Engineer: The target is a bacterial DsrE family protein: MDGQHLHILWTNADPVVFDKMVLMYAVNSLVRGWWEKVTVILWGETSRLAAADPAVKERIVLAMEQGVKFSACITCAKELGVEQALRDMGLEVISWGPPLTELLKTRAPLLTV

The starting nanobody, numbered sequentially along its chain, is: QVQLVESGGGMVQPGGSLRLSCAASGFTFYRYNMAWVRRAPGKGPEWVSTIFVLFGFTYYADSVKGRFTISRDNAKNTLYLQMNSLKPEDTALYYCARFKATRGKFALKGIDYWGQGTQVTVSS

Predicted complex (target, then binder):
Amino acid sequence: MDGQHLHILWTNADPVVFDKMVLMYAVNSLVRGWWEKVTVILWGETSRLAAADPAVKERIVLAMEQGVKFSACITCAKELGVEQALRDMGLEVISWGPPLTELLKTRAPLLTV
Amino acid sequence: QVQLVESGGGMVQPGGSLRLSCAASGFTFYRYNMAWVRRAPGKGPEWVSTIFVLFGFTYYADSVKGRFTISRDNAKNTLYLQMNSLKPEDTALYYCARFKATRGKFALKGIDYWGQGTQVTVSS
């Protein structure tokens, strides 16, 4: 089951990278059945981008309605002052250090962007 | 309160064209994936085509690929199916359908609302 769950560690905050790579692949992957689950992990400047850019925010909300999970690192979100904004959008906000370490140690499907 | 009303069906000779329309109301149209499904005489429902909210991705059954084009106009809350090079085997009742949630390749399980259908008949 874990082999059918893709995690995308999304750190590149260029809005074109988000829309034309991260979002496009995540959504298409679910629609086409390439992955059973897709989780996009926001860590770093992408947490600020998601909270502050209305166009990015709207597309994240639409993608969540399509079944893509978005989850942000809580420590990063607090330091950037965006924790509540991300929670208000419906994102999961949790500690990602241990879960990311587990993904790496188990060689789970993980794409870094 | 969700309503899907299909129109544009009719009789056409093989090789002809028809354009189906589906007027949607009672929900926020642009936030939903939409599909066409058909039911030929004596057969169960067959998924025809889907159009997704993000990026305008479209997906077609092999039997109609290259001949049918799904499209949508979010300003008019309308879904379309352009059908070209029609064949007798395309004869069916065509339904507009709304998806409850996005899941994989097969649309039938995700459909939560159907229209009443519009009849397409392709015969010499």

Analyst: All structures and binding changes here are computational predictions rather than measurements.

Engineer: The first step is F57->L + R103->F in the binder. F57 rests against target N28, and R103 hydrogen-bonds to the backbone of target E36. What happens?

Analyst: It ranks about level with the start, which remains the parent sequence. L57 still meets N28, F103 only grazes target E65, and binder G104 loses its backbone hydrogen bond with target L30.

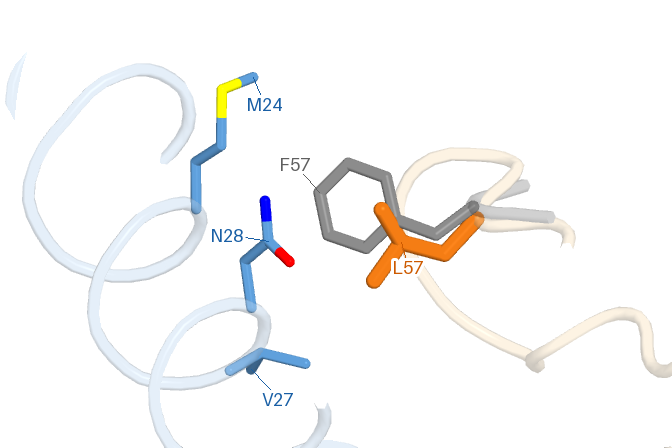
F57->L near target M24, V27 and N28, with the old side chain gray, the new one orange and target residues blue. The close-ups each come from a single predicted structure, whose polar contacts are dashed; only those that persist from model to model count as bonds in the text.

Engineer: What about R31->H + L54->W? R31 forms a salt bridge with target E65, while L54 nestles against target V27, L62 and A63.

Analyst: Predicted affinity is far lower, and no reliable pose emerges. Tryptophan may be too bulky for the leucine's site, but losing the salt bridge could also matter.

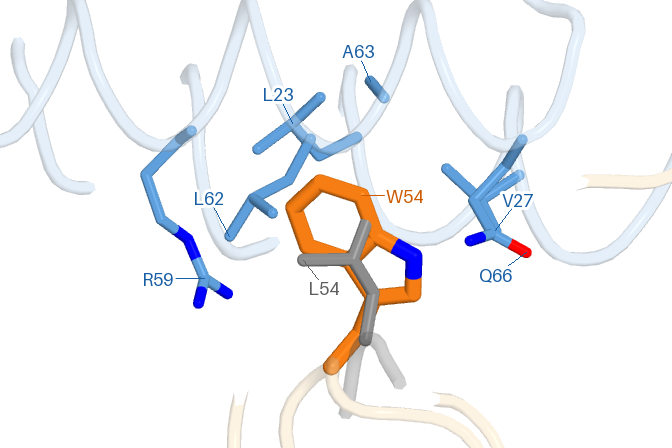
L54->W among target V27, L62 and A63.

Engineer: And V53->P + G104->L? V53 touches target Q66, and G104 has that backbone bond with target L30.

Analyst: The ranking hardly moves, so neither is kept. L104 contacts target V31 and bonds to its backbone, and binder R103 gains a salt bridge with target E36. However, P53 scarcely reaches Q66 and binder L54 leaves target V27, so gains and losses may cancel.

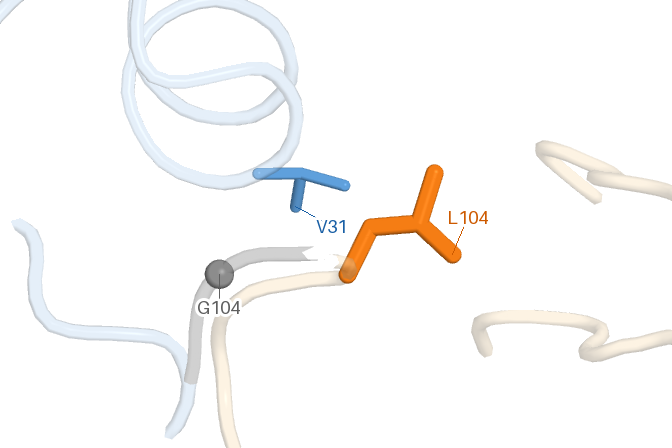
G104->L beside target V31, with the old binder overlaid on the new pose.

Engineer: R31->K + F55->H + F57->R changes the residues facing target E65, the D19/L23/M24 patch and N28, respectively. How does it fare?

Analyst: It scores far below the parent sequence, with no dependable pose. Polar replacements for both phenylalanines probably suit the greasy surface around target L23 and M24 poorly, though no replacement is isolated.

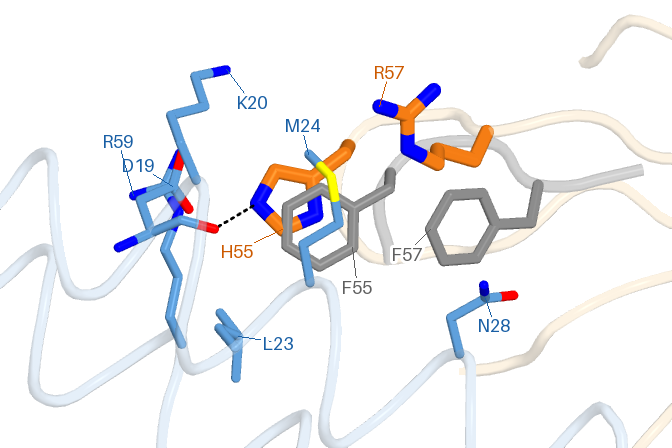
F55->H + F57->R near target D19, L23, M24 and N28.

Engineer: Next is R31->A + V53->I + F55->Y, at positions touching target E65, Q66 and that same patch.

Analyst: Predicted affinity is essentially unchanged, and the parent sequence stays. A31 gives up the salt bridge, while I53 adds target L62. Y55 hydrogen-bonds to target D19 and the backbones of D19 and M24. These additions may offset the lost charge pair.

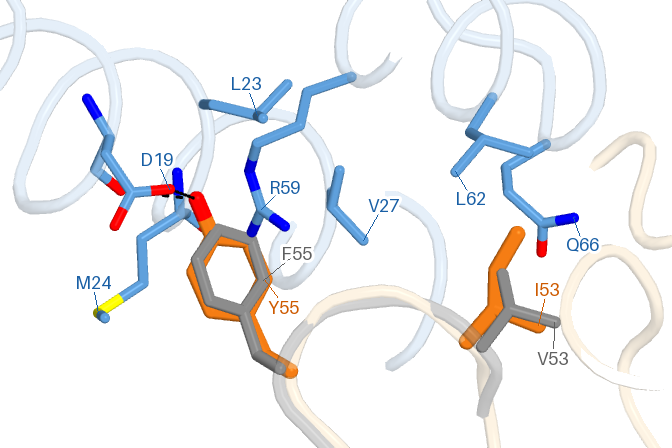
V53->I + F55->Y with target D19, M24, L62 and Q66.

Engineer: What of R31->F + F52->G + G104->H? R31 pairs with target E65, F52 lies against target V31, and G104 bonds to target L30.

Analyst: This is predicted to weaken binding greatly, and the binder's placement is uncertain. Glycine strips away the ring covering V31, a plausible cost, although any of the three could be responsible.

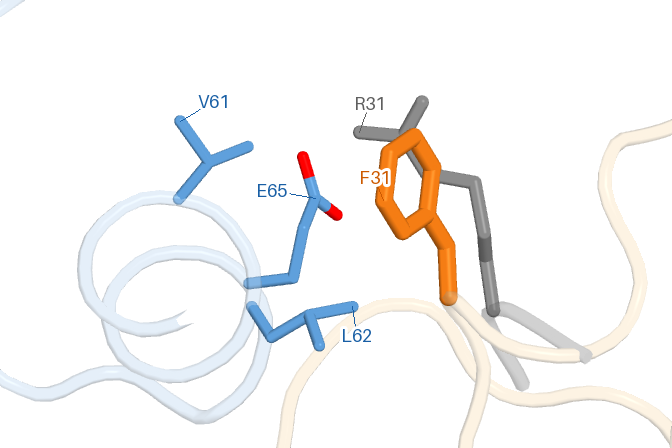
R31->F near target V61, L62 and E65.

Engineer: Consider L54->D + F55->Y. L54 sits against target V27, L62 and A63, and F55 against target D19, L23 and M24.

Analyst: It ranks far worse, without a trustworthy pose. Since Y55 is tolerated in an earlier combination, suspicion falls on aspartate, whose charge would be costly to bury among nonpolar side chains.

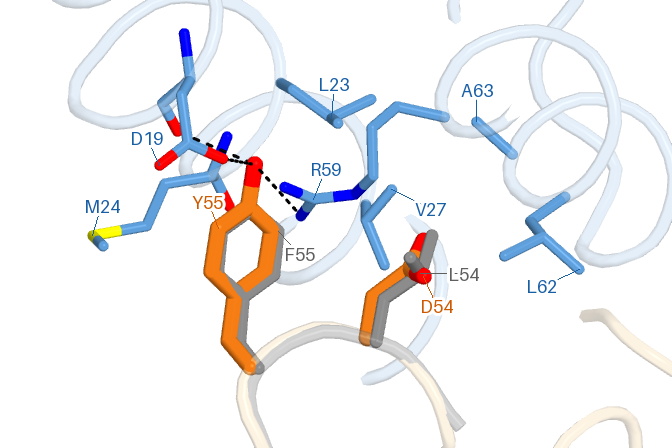
L54->D + F55->Y around target L23, M24, V27 and L62.

Engineer: What does V53->E do alone, where valine touches target Q66?

Analyst: Predicted affinity is lower. No reliable pose is available to explain it, but a carboxylate may be awkward beside this hydrophobic patch.

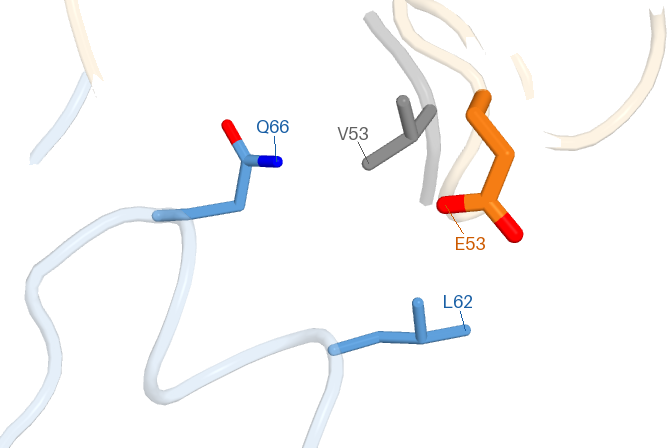
V53->E near target L62 and Q66.

Engineer: And G104->L alone, replacing the glycine bonded to target L30's backbone?

Analyst: It ranks far better and becomes the parent sequence. L104 bonds to the backbone of target V31 and covers its side chain. Binder R103 gains a salt bridge with target E36, and binder L54 gains packing and a backbone hydrogen bond with target R59. Leucine likely seats CDR3 by supplying hydrophobic surface that glycine lacks, a benefit V53->P apparently cancels in the earlier pairing.

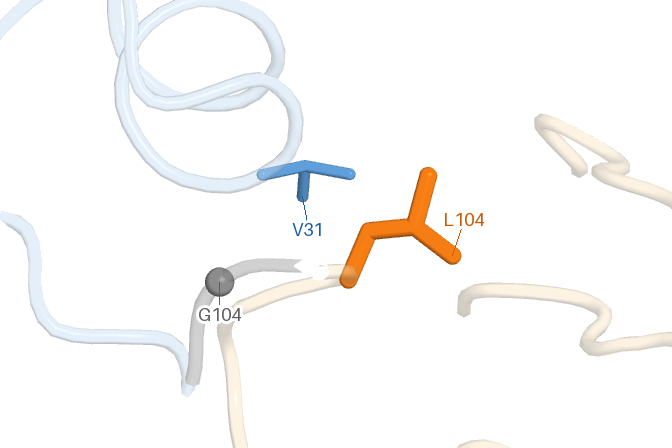
G104->L at target V31, with the old binder superimposed on the new pose.

Engineer: Now comes F55->Y alone. Here F55 contacts target D19, L23, M24 and V27.

Analyst: It scores below the parent sequence and is dropped. Tyrosine retains those contacts and adds hydrogen bonds to D19 and M24, but binder L54 loses its hold on target R59. Accommodating the hydroxyl may disturb its neighbour.

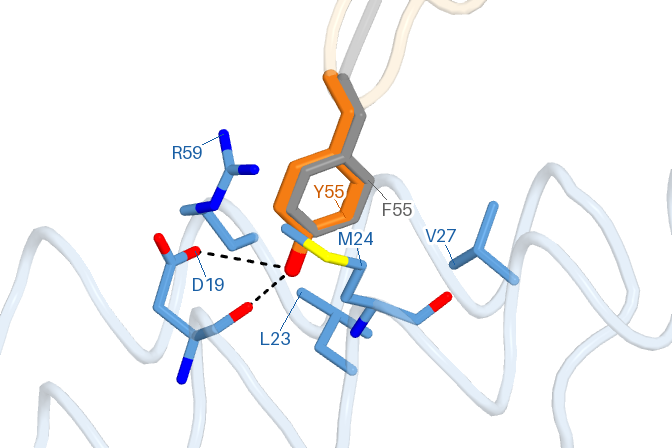
F55->Y among target D19, L23, M24, V27 and R59.

Engineer: What about F55->Y + F57->W, which also replaces the ring lying on target N28?

Analyst: The pair is predicted to strengthen binding, and both carry forward. W57 spans target M24, V27 and N28. Y55 bonds to the backbones of target D19 and M24, with packing confined to L23 and M24, and binder L54 keeps target R59. Because tyrosine alone ranks worse, tryptophan's broader ring probably makes the difference, at least alongside Y55.

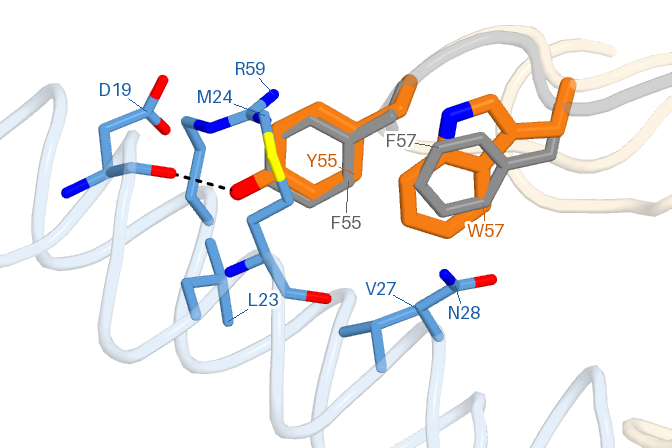
F55->Y + F57->W against target D19, L23, M24, V27 and N28.

Engineer: The next step is V53->H + R103->F. V53 touches target L62 and Q66; R103 leans on target L30 and holds E36 through a salt bridge and a bond to its backbone.

Analyst: Predicted affinity is much lower. H53 keeps its neighbours and hydrogen-bonds to Q66, but F103 merely brushes Q66, and binder L54 and T102 lose contacts. Removing arginine may cost more now that it is more engaged than at the start, though histidine could contribute.

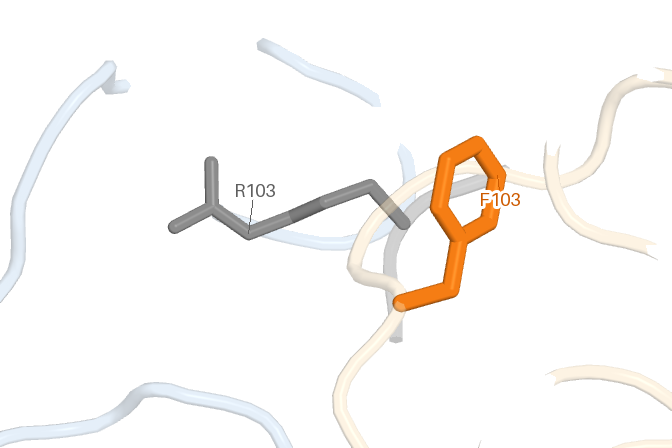
R103->F with the old binder overlaid on the new pose and no target residue close enough to draw.

Engineer: How does L54->T fare? The leucine contacts target V27, R59, L62 and A63, with a backbone hydrogen bond to R59.

Analyst: It ranks far worse. T54 retains only V27, and binder Y55's added contacts with target D19 do not compensate. Threonine seems too short and polar to fill this site.

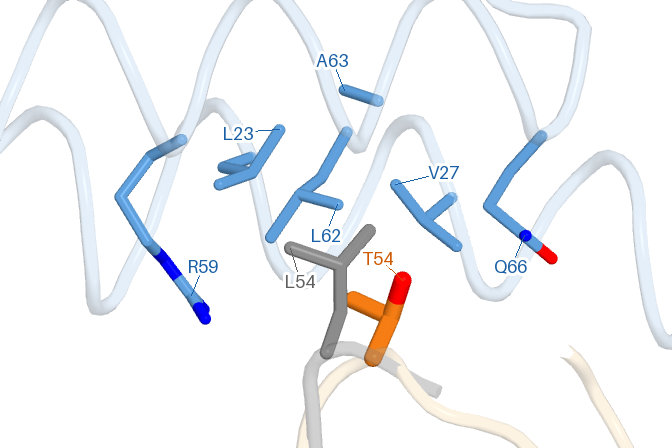
L54->T amid target V27, R59, L62 and A63.

Engineer: In CDR1, what about Y30->R + Y32->F + N33->S? Y30 skims target E58, Y32 has no lasting contact, and N33 hydrogen-bonds to target Q66.

Analyst: This scores far below the parent sequence. R30 gains a salt bridge with E58, S33 loses the Q66 bond, and binder R103 leaves target L30. Those changes don't clearly explain so large a drop.

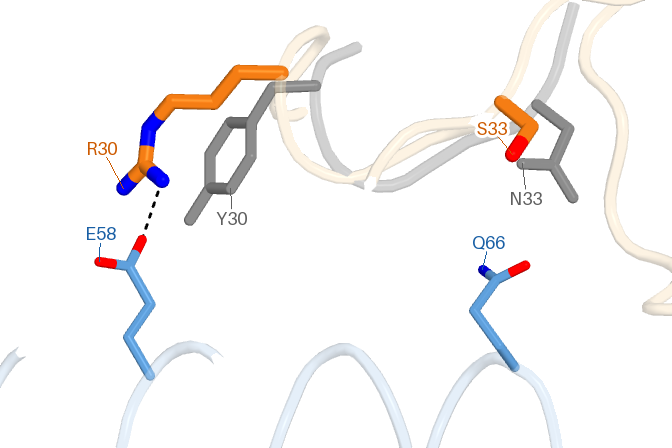
Y30->R + N33->S near target E58 and Q66.

Engineer: And Y32->F + A101->Y, where neither original residue steadily touches the target?

Analyst: It ranks about the same and is not kept. Neither new ring engages the target. Binder T102 gains contacts with target V31 and Q66, without evident benefit.

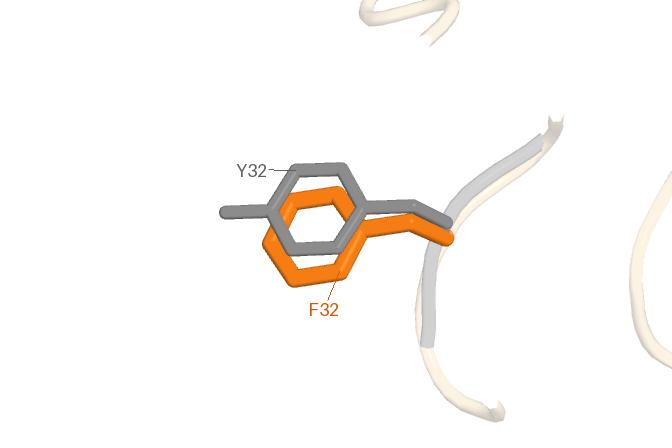
Y32->F, with no target residue near enough to show.

Engineer: Then N33->S + F99->V + F106->D? N33 bonds to target Q66, while neither phenylalanine has a persistent target contact.

Analyst: Predicted affinity is higher, and all three are kept. S33 hardly reaches Q66, and V99 and D106 make no steady contact. Binder R31 gains a salt bridge with target E58 and binder F52 adds target V27 and Q66, while binder L54 loses target V27 and R59. The benefit may come indirectly from loop repositioning, and no single replacement can take credit.

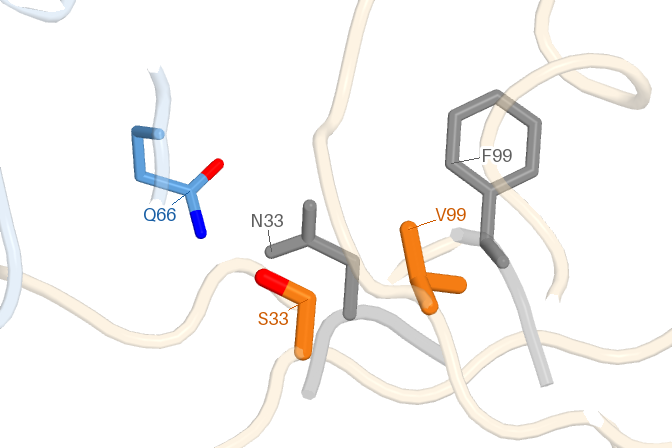
N33->S + F99->V with target Q66.

Engineer: Which design is best overall?

Analyst: The one carrying N33->S + F55->Y + F57->W + F99->V + G104->L + F106->D. It ranks far better than the start, with a confidently predicted interface: QVQLVESGGGMVQPGGSLRLSCAASGFTFYRYSMAWVRRAPGKGPEWVSTIFVLYGWTYYADSVKGRFTISRDNAKNTLYLQMNSLKPEDTALYYCARVKATRLKDALKGIDYWGQGTQVTVSS

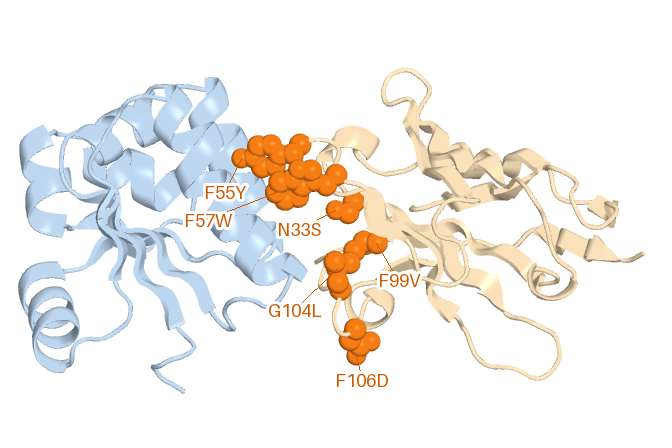
The whole final complex, with the target pale blue, the binder pale orange and side chains that differ from the start as orange spheres.

Engineer: What does this target want from a binder?

Analyst: The predictions favor hydrophobic coverage of its helices. On the binder, that means leucine at 104 against target V31, leucine at 54 against target L62, and a modest aliphatic residue at 53. Aromatic F52, Y55 and W57 cover the target stretch from L23 to V31, with Y55 favored only alongside W57. Around this core, binder R31 pairs with target E58 and E65, and binder R103 contacts target L30 and Q66, though neither arginine is tested alone.

The predictions disfavor short polar residues at 54, glutamate and probably proline at 53, and combinations that put tryptophan at 54 or swap CDR2's phenylalanines for glycine or basic residues. Extra hydrogen bonds alone do not ensure higher predicted affinity, especially when neighbouring packing is lost.